Interviewer: The target is a post-transcriptional regulator from Alicyclobacillaceae.

Target sequence: MNGSDDKVTIGSSDDTNEFVESQKTEESSAKSLLSADELSLMIEELCHSKAEEFSFFGYKNITGQEIWECVSSRYKKGMPPLYKIVDDILSLRVNAFMDWALMSVYKR

Starting nanobody, numbered sequentially along the chain: QVQLQESGGGLVQAGGSLRLSCTYSGQTSNIVFMGWFRQAPGKERETVATIEWADGSTQYADAVKGRFTISRDNAKDTVYLEMNSLKPEDTAVYYCASFVLSPGPGFDPNWGQGTQVTVSS

Folding the sequences together gives this model.
């Protein structure tokens, strides 16, 4: 479906394989958009999947919430477009996450 | 917190046009996108059109492409849905929503109260 490494050029953000894509000038995709419930849960599902990816690499006990906190810490100056949020989650590497987590440890 | 108020609904004959307005107020800094959604009796609410907050790019459900246009006027703090060539199957309550980041992963939509659109044949 989409799968390249950065953007959905003809529209916006969707990454649940053959499931999601919708776009206009930058994406030429699906007939219907995600529902409101699907939109609300998309980020949670992506973050959970990223945490599972890190578990596959041996980094246990990472939660989707922690993935989200790591990614969203970048958005201090304003919200990016949805496709960028999706890309930031998908492209997060485990070493960047661990660096963030170490810097965050004193905030409990 | 974003406050949303829809207006512009009503009764119109098939082939006619309406423009819905969604006036927003309050804190908009966390909005990622806004959209129009609709729910016909007995059906699930469905997405009609969305507009990205940061760059204004738009997306449309296939059922409305070429007939509906979503836009934003920052001077009036309003998002519009221009609906042309209306069909009876467009009859629904139309809702405006803003999708803001929540403290947890995901979006926390704020909904308006809805405005009825009825298209008679």
């Amino acid at each position: 479906m989409n799968g390249s490494d950065d953007k959905v050029t003809i529209g916006s953000s969707d990454d649940t394989n053959e499931f999601v894509e919708s776009q206009k000038t930058e994406e030429s995709s699906a007939k219907s958009l995600l529902s409101a419930d699907e939109l609300s849960l998309m980020i949670e599902e992506l973050c959970h999947s990223k945490a599972e990816e890190f578990s596959f690499f041996g980094y246990k006990n990472i939660t989707g919430q922690e993935i989200w906190e790591c990614v969203s810490s970048r958005y201090k100056k304003g919200m990016p477009p949805l496709y960028k949020i999706v890309d930031d989650i998908l492209s997060l590497r485990v070493n960047a996450f661990m660096d963030w987590a170490l810097m965050s440890v004193y905030k409990r | 917190q974003v406050q949303l108020q829809e207006s512009g609904g009503g009764l119109v004959q098939a082939g006619g046009s309406l423009r819905l307005s969604c006036t927003y107020s309050g804190q908009t800094s966390n909005i990622v996108f806004m959209g129009w959604f609709r729910q016909a009796p007995g059906k699930e609410r469905e997405t009609v059109a969305t507009i990205e907050w940061a760059d204004g790019s738009t997306q449309y459900a296939d059922a409305v492409k070429g007939r509906f246009t979503i836009s934003r006027d920052n001077a009036k703090d309003t998002v519009y849905l221009e609906m042309n060539s209306l069909k009876p199957e467009d009859t629904a309550v139309y809702y405006c929503a803003s999708f803001v980041l929540s403290p947890g992963p995901g979006f926390d939509p704020n909904w308006g109260q809805g405005t009825q659109v009825t298209v008679s044949s």

Designer: Every structure and binding change here is a computational prediction, not an observation.

Interviewer: In the first round, do N to W at position 30 and P to W at position 103 push affinity up or down?

Designer: Down, by prediction. The binder's N30, in CDR1, grazes target M79, while its P103, in CDR3, makes a backbone hydrogen bond to target Q65. With both tryptophans, the binder cannot be placed reliably. Their bulk may be the trouble, but neither can be blamed alone.

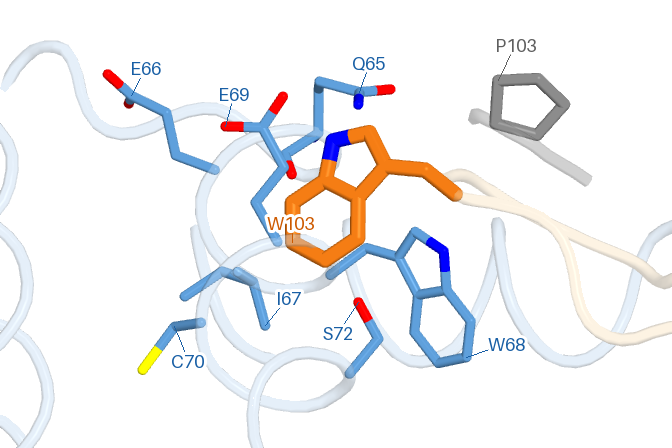
P to W at position 103, laid onto the earlier pose near target Q65 and W68, with the old side chain gray, the new one orange and target residues blue. Each close-up shows one of several predicted models, with close polar atoms joined by dashes; a bond that most other predictions lack is treated as absent in the text.

Interviewer: What is expected of F to M at position 33, relative to the current lead, still the starting design?

Designer: Binding is likely impaired. F33, in CDR1, rests against target L39 and L82, and methionine leaves the pose uncertain. Both are hydrophobic, so these leucines may prefer a rigid ring to a flexible chain.

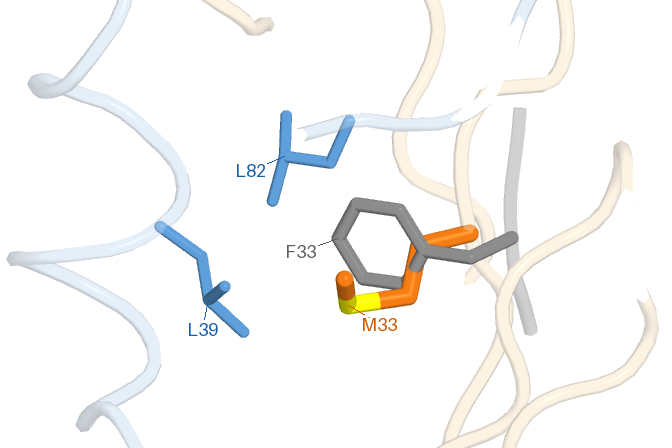
F to M at position 33, with target L39 and L82.

Interviewer: How would binding shift with D to M at position 55 and F to L at position 107?

Designer: It would likely weaken. D55, in CDR2, only brushes target P81, whereas F107, in CDR3, nestles against target I43, L82 and I85. No dependable pose emerges. I suspect the lost ring, though this pair doesn't isolate it.

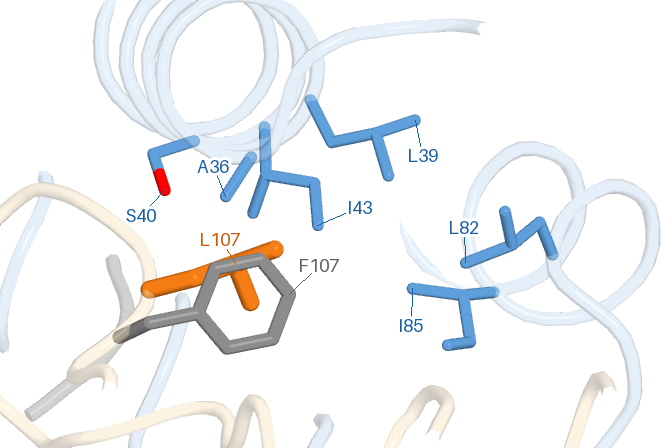
F to L at position 107, with target residues including I43, L82 and I85.

Interviewer: Does G to K at position 104 hurt or help?

Designer: It helps greatly in the prediction, and becomes the current lead. This CDR3 residue keeps its backbone hydrogen bond to target W68, and the pose shifts. No new side-chain contact explains the gain. Replacing flexible glycine may steady the loop.

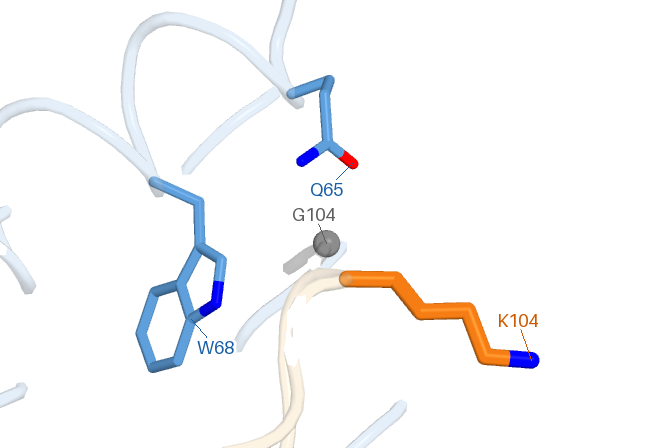
G to K at position 104, with target Q65 and W68.

Interviewer: Would F to Y at position 99 move affinity up or down?

Designer: Neither direction, the prediction suggests, so F99 stays. Either ring at this CDR3 position lies against target A36, and the added hydroxyl appears to contribute nothing here.

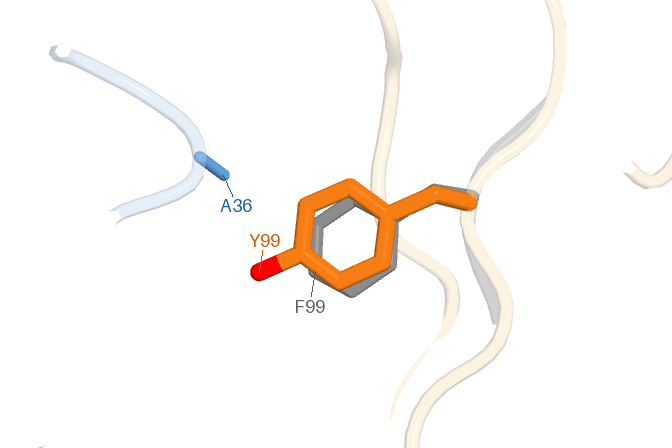
F to Y at position 99, with target A36.

Interviewer: And what is the expected outcome of F to R at position 99?

Designer: Likely much impaired relative to the current lead. The ring's contact with target A36 gives way to an unresolved pose. A long, charged side chain probably sits poorly beside that small nonpolar residue.

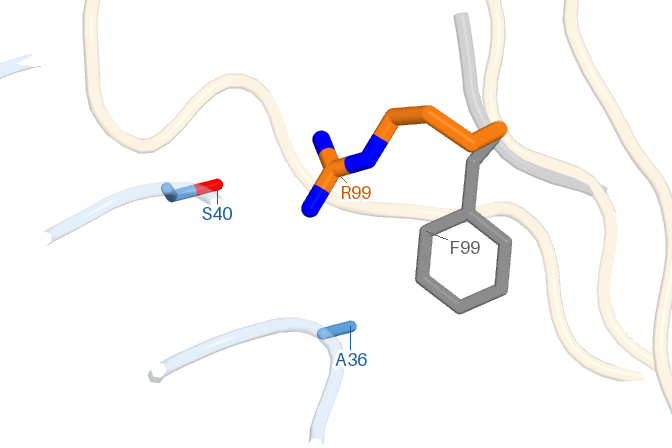
F to R at position 99, laid onto the earlier pose near target A36 and S40.

Interviewer: How would binding respond to I to A at position 31?

Designer: It would likely weaken. Both side chains at this CDR1 position only skim target M79, so the contacts don't explain the loss. Isoleucine may support the loop itself.

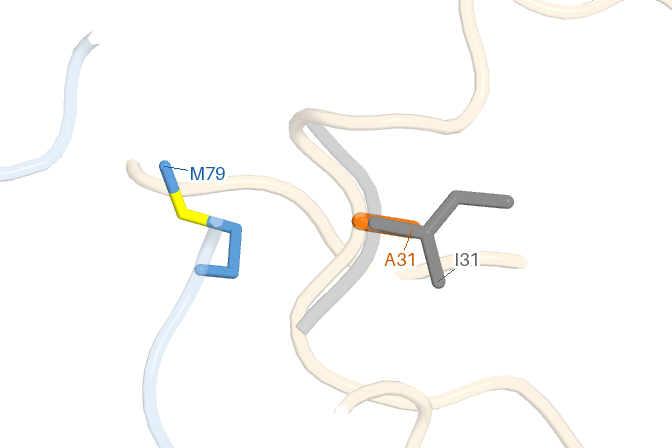
I to A at position 31, with target M79.

Interviewer: Say whether Q to F at position 59, together with S to M at position 102, hurts or helps.

Designer: The pair is predicted to hurt badly. In the current lead, Q59 in CDR2 leans on target L33, and the backbone of S102 in CDR3 hydrogen-bonds to target W68. With these larger, greasier residues the pose becomes unreliable, and either could be responsible.

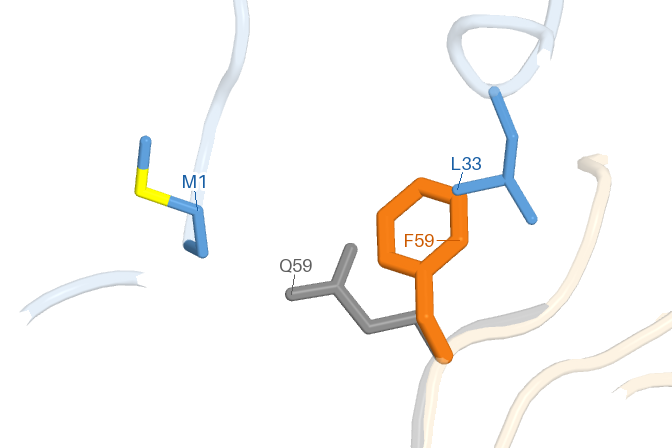
Q to F at position 59, laid onto the earlier pose near target M1 and L33.

Interviewer: Does S to I at position 102, by itself, send affinity up or down?

Designer: Far down, as modelled. Serine's backbone bond to target W68 is replaced by no clear arrangement at all. A bulky hydrophobic residue may disfavor the loop shape that presents that backbone.

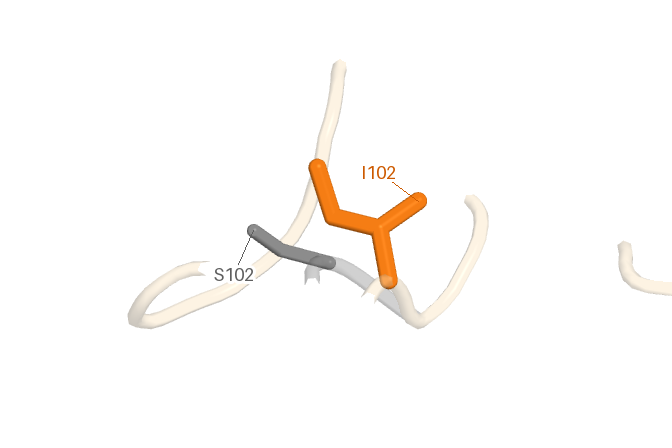
S to I at position 102, laid onto the earlier pose, with no target residue close enough to draw.

Interviewer: What do you expect from D to N at position 55 with P to N at position 103?

Designer: Binding is likely improved, and both mutations enter the current lead. Position 55 still grazes target P81 and Y83, and 103 keeps its backbone bond to target Q65. The pose shifts, and the binder's E52 loses contact with P81. Removing a charge or freeing the loop from proline could help, but the contacts don't settle it.

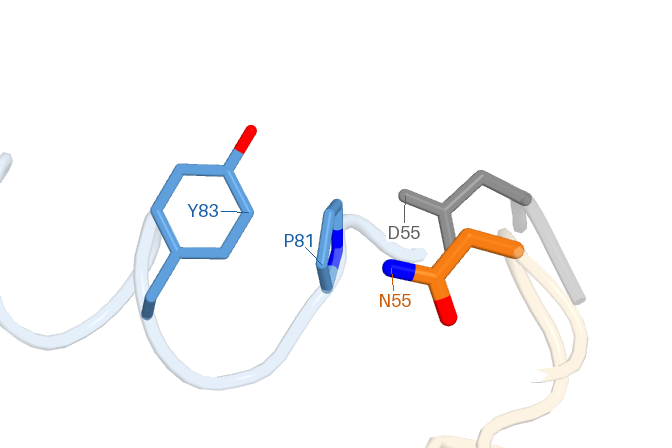
D to N at position 55, with target P81 and Y83.

Interviewer: How would binding shift if the binder took on P to T at position 109?

Designer: It would likely weaken sharply. P109, in CDR3, has no lasting target contact. Threonine just reaches target A36, and the pose moves. Proline may hold a useful loop shape in this particular sequence.

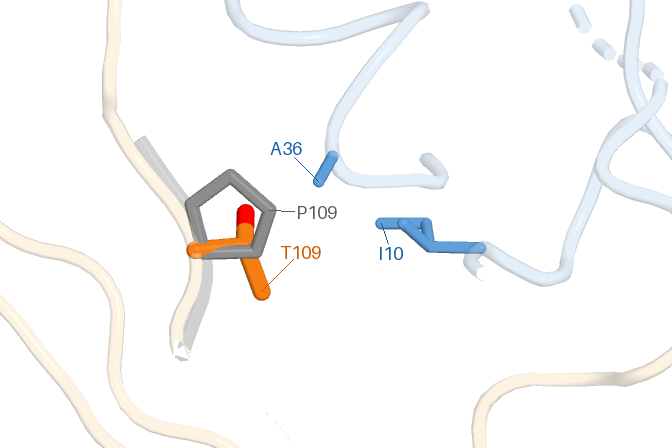
P to T at position 109, with the old binder laid onto the new pose near target I10 and A36.

Interviewer: Does F to L at position 107, on its own, hurt or help?

Designer: It hurts severely, by prediction. F107 now fits among target L39, I43, L82 and I85, and its backbone hydrogen-bonds to target S40. Leucine yields no trustworthy pose, suggesting that this hydrophobic patch needs the larger ring.

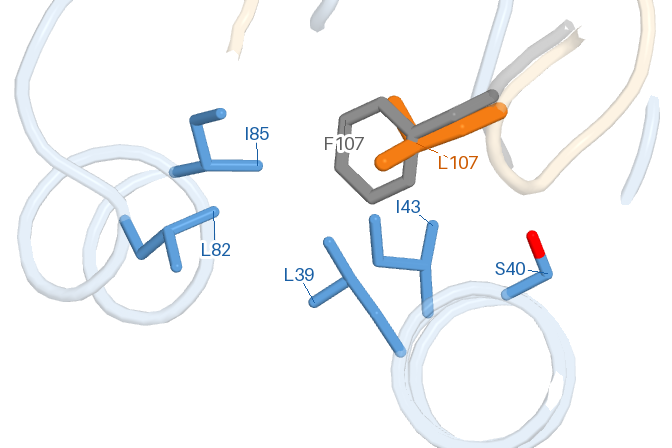
F to L at position 107, with target L39, S40, I43, L82 and I85.

Interviewer: I'd welcome your opinion on combining F to Y at position 99 with P to T at position 109. Up or down?

Designer: Up, in the model, making this the current lead. Where F99 met only target A36, Y99 also reaches S35 and L39 and hydrogen-bonds to A36's backbone. T109 brushes A36. As the pose shifts, the binder's E52 regains target P81, while F33 loses L39 and F107 loses I43. Neither mutation helped alone, so their effects seem to depend on context.

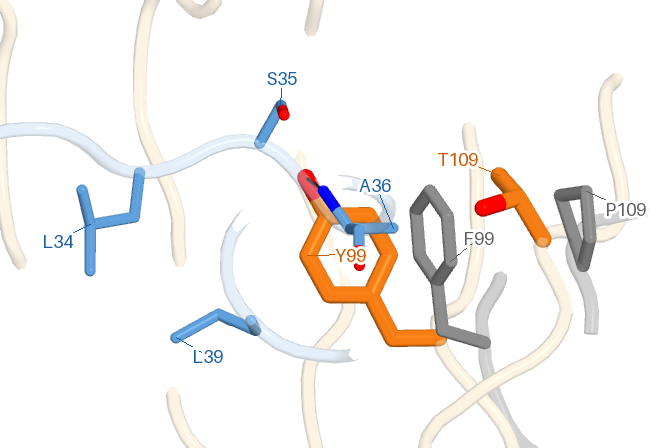
F to Y at position 99 and P to T at position 109, with target L34, S35, A36 and L39.

Interviewer: Give the expected outcome of L to T at position 101.

Designer: Likely far weaker than the current lead. L101, in CDR3, lies against target W68, S72 and M79, and threonine loses S72. The binder's P105 and F107 also lose target I43 and I85 respectively, although P105 gains C47 and F33 regains L39. A shorter, more polar residue probably fills this largely hydrophobic site poorly.

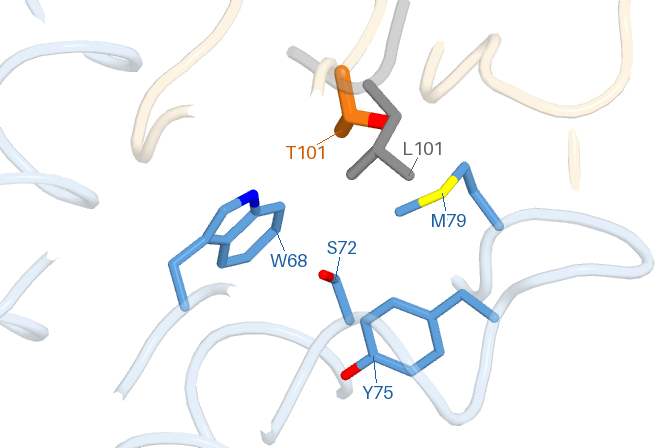
L to T at position 101, with target W68, S72, Y75 and M79.

Interviewer: What would S to L at position 102 do to binding?

Designer: It would likely weaken it greatly. The backbone bond to target W68 survives, but the binder's L101 loses target S72 and F107 loses I85. As with isoleucine, the extra bulk may disturb the loop's fit.

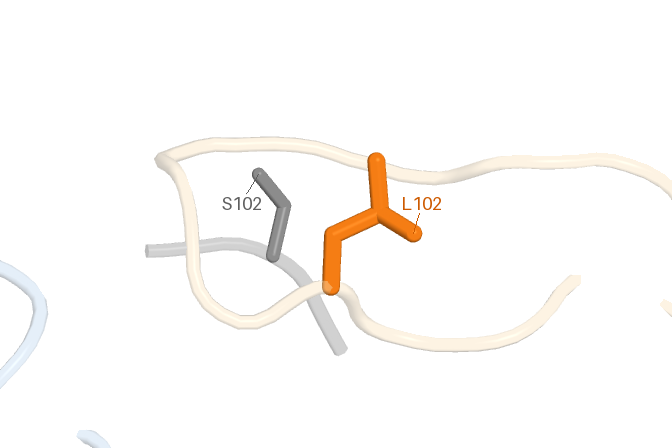
S to L at position 102, with no target residue close enough to draw.

Interviewer: Does Y to A at position 99 hurt or help?

Designer: Neither, by prediction, so Y99 stays. Alanine gives up tyrosine's packing and hydrogen bond and merely grazes target A36, while the binder's L101 loses target S72. However, F33 picks up target A36 and L39, and F107 regains I43, which may compensate. The tyrosine seems dispensable here.

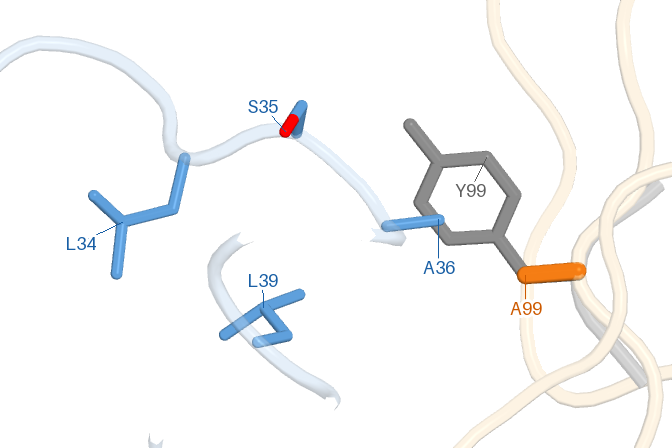
Y to A at position 99, with target L34, S35, A36 and L39.

Interviewer: Does V to A at position 32 push affinity up or down?

Designer: Up, the model says, and it joins the current lead. This CDR1 residue keeps its contact with target M79, while the binder's F33 recovers target L39 and F107 recovers I43. The smaller side chain may let both rings settle closer.

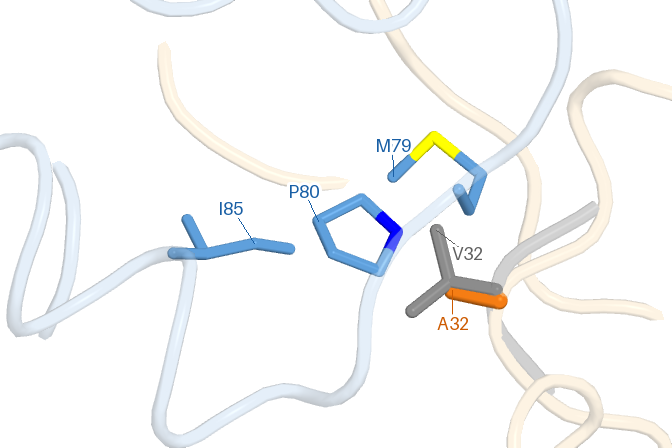
V to A at position 32, with target M79, P80 and I85.

Interviewer: Which design comes out best overall?

Designer: That one, with a confidently modelled interface and predicted binding far better than the start. It carries A32, N55, Y99, N103, K104 and T109.

Final sequence: QVQLQESGGGLVQAGGSLRLSCTYSGQTSNIAFMGWFRQAPGKERETVATIEWANGSTQYADAVKGRFTISRDNAKDTVYLEMNSLKPEDTAVYYCASYVLSNKPGFDTNWGQGTQVTVSS

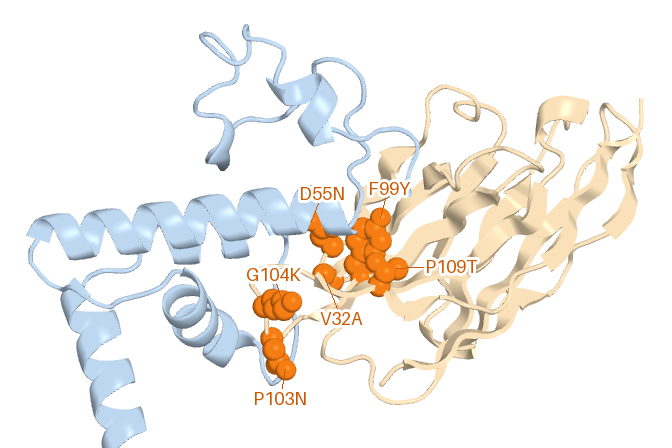
The final complex, with the target pale blue, the binder pale orange and side chains that differ from the start as orange spheres.

Interviewer: So what does this target want from a binder?

Designer: The predictions favor phenylalanines at binder positions 33 and 107, covering the target's helical patch of L39, I43, L82 and I85, with a small alanine at 32 beside target M79. They favor leucine at 101 against target W68, Y75 and M79. The binder's P105, against target I43, E44 and W68, and its E52 and A54, around target P80 to L82, also contribute contacts but are never varied.

The binder's S102, N103 and K104 bond to target W68 and Q65 through their backbones, so loop shape probably matters there, with serine favored at 102 and lysine over glycine at 104. Position 99 tolerates an aromatic ring or alanine, depending on its neighbors.

The predictions argue against replacing either key phenylalanine with a nonaromatic hydrophobe, shortening I31 or L101, putting bulky hydrophobes at 102 or arginine at 99, and introducing T109 while F99 remains.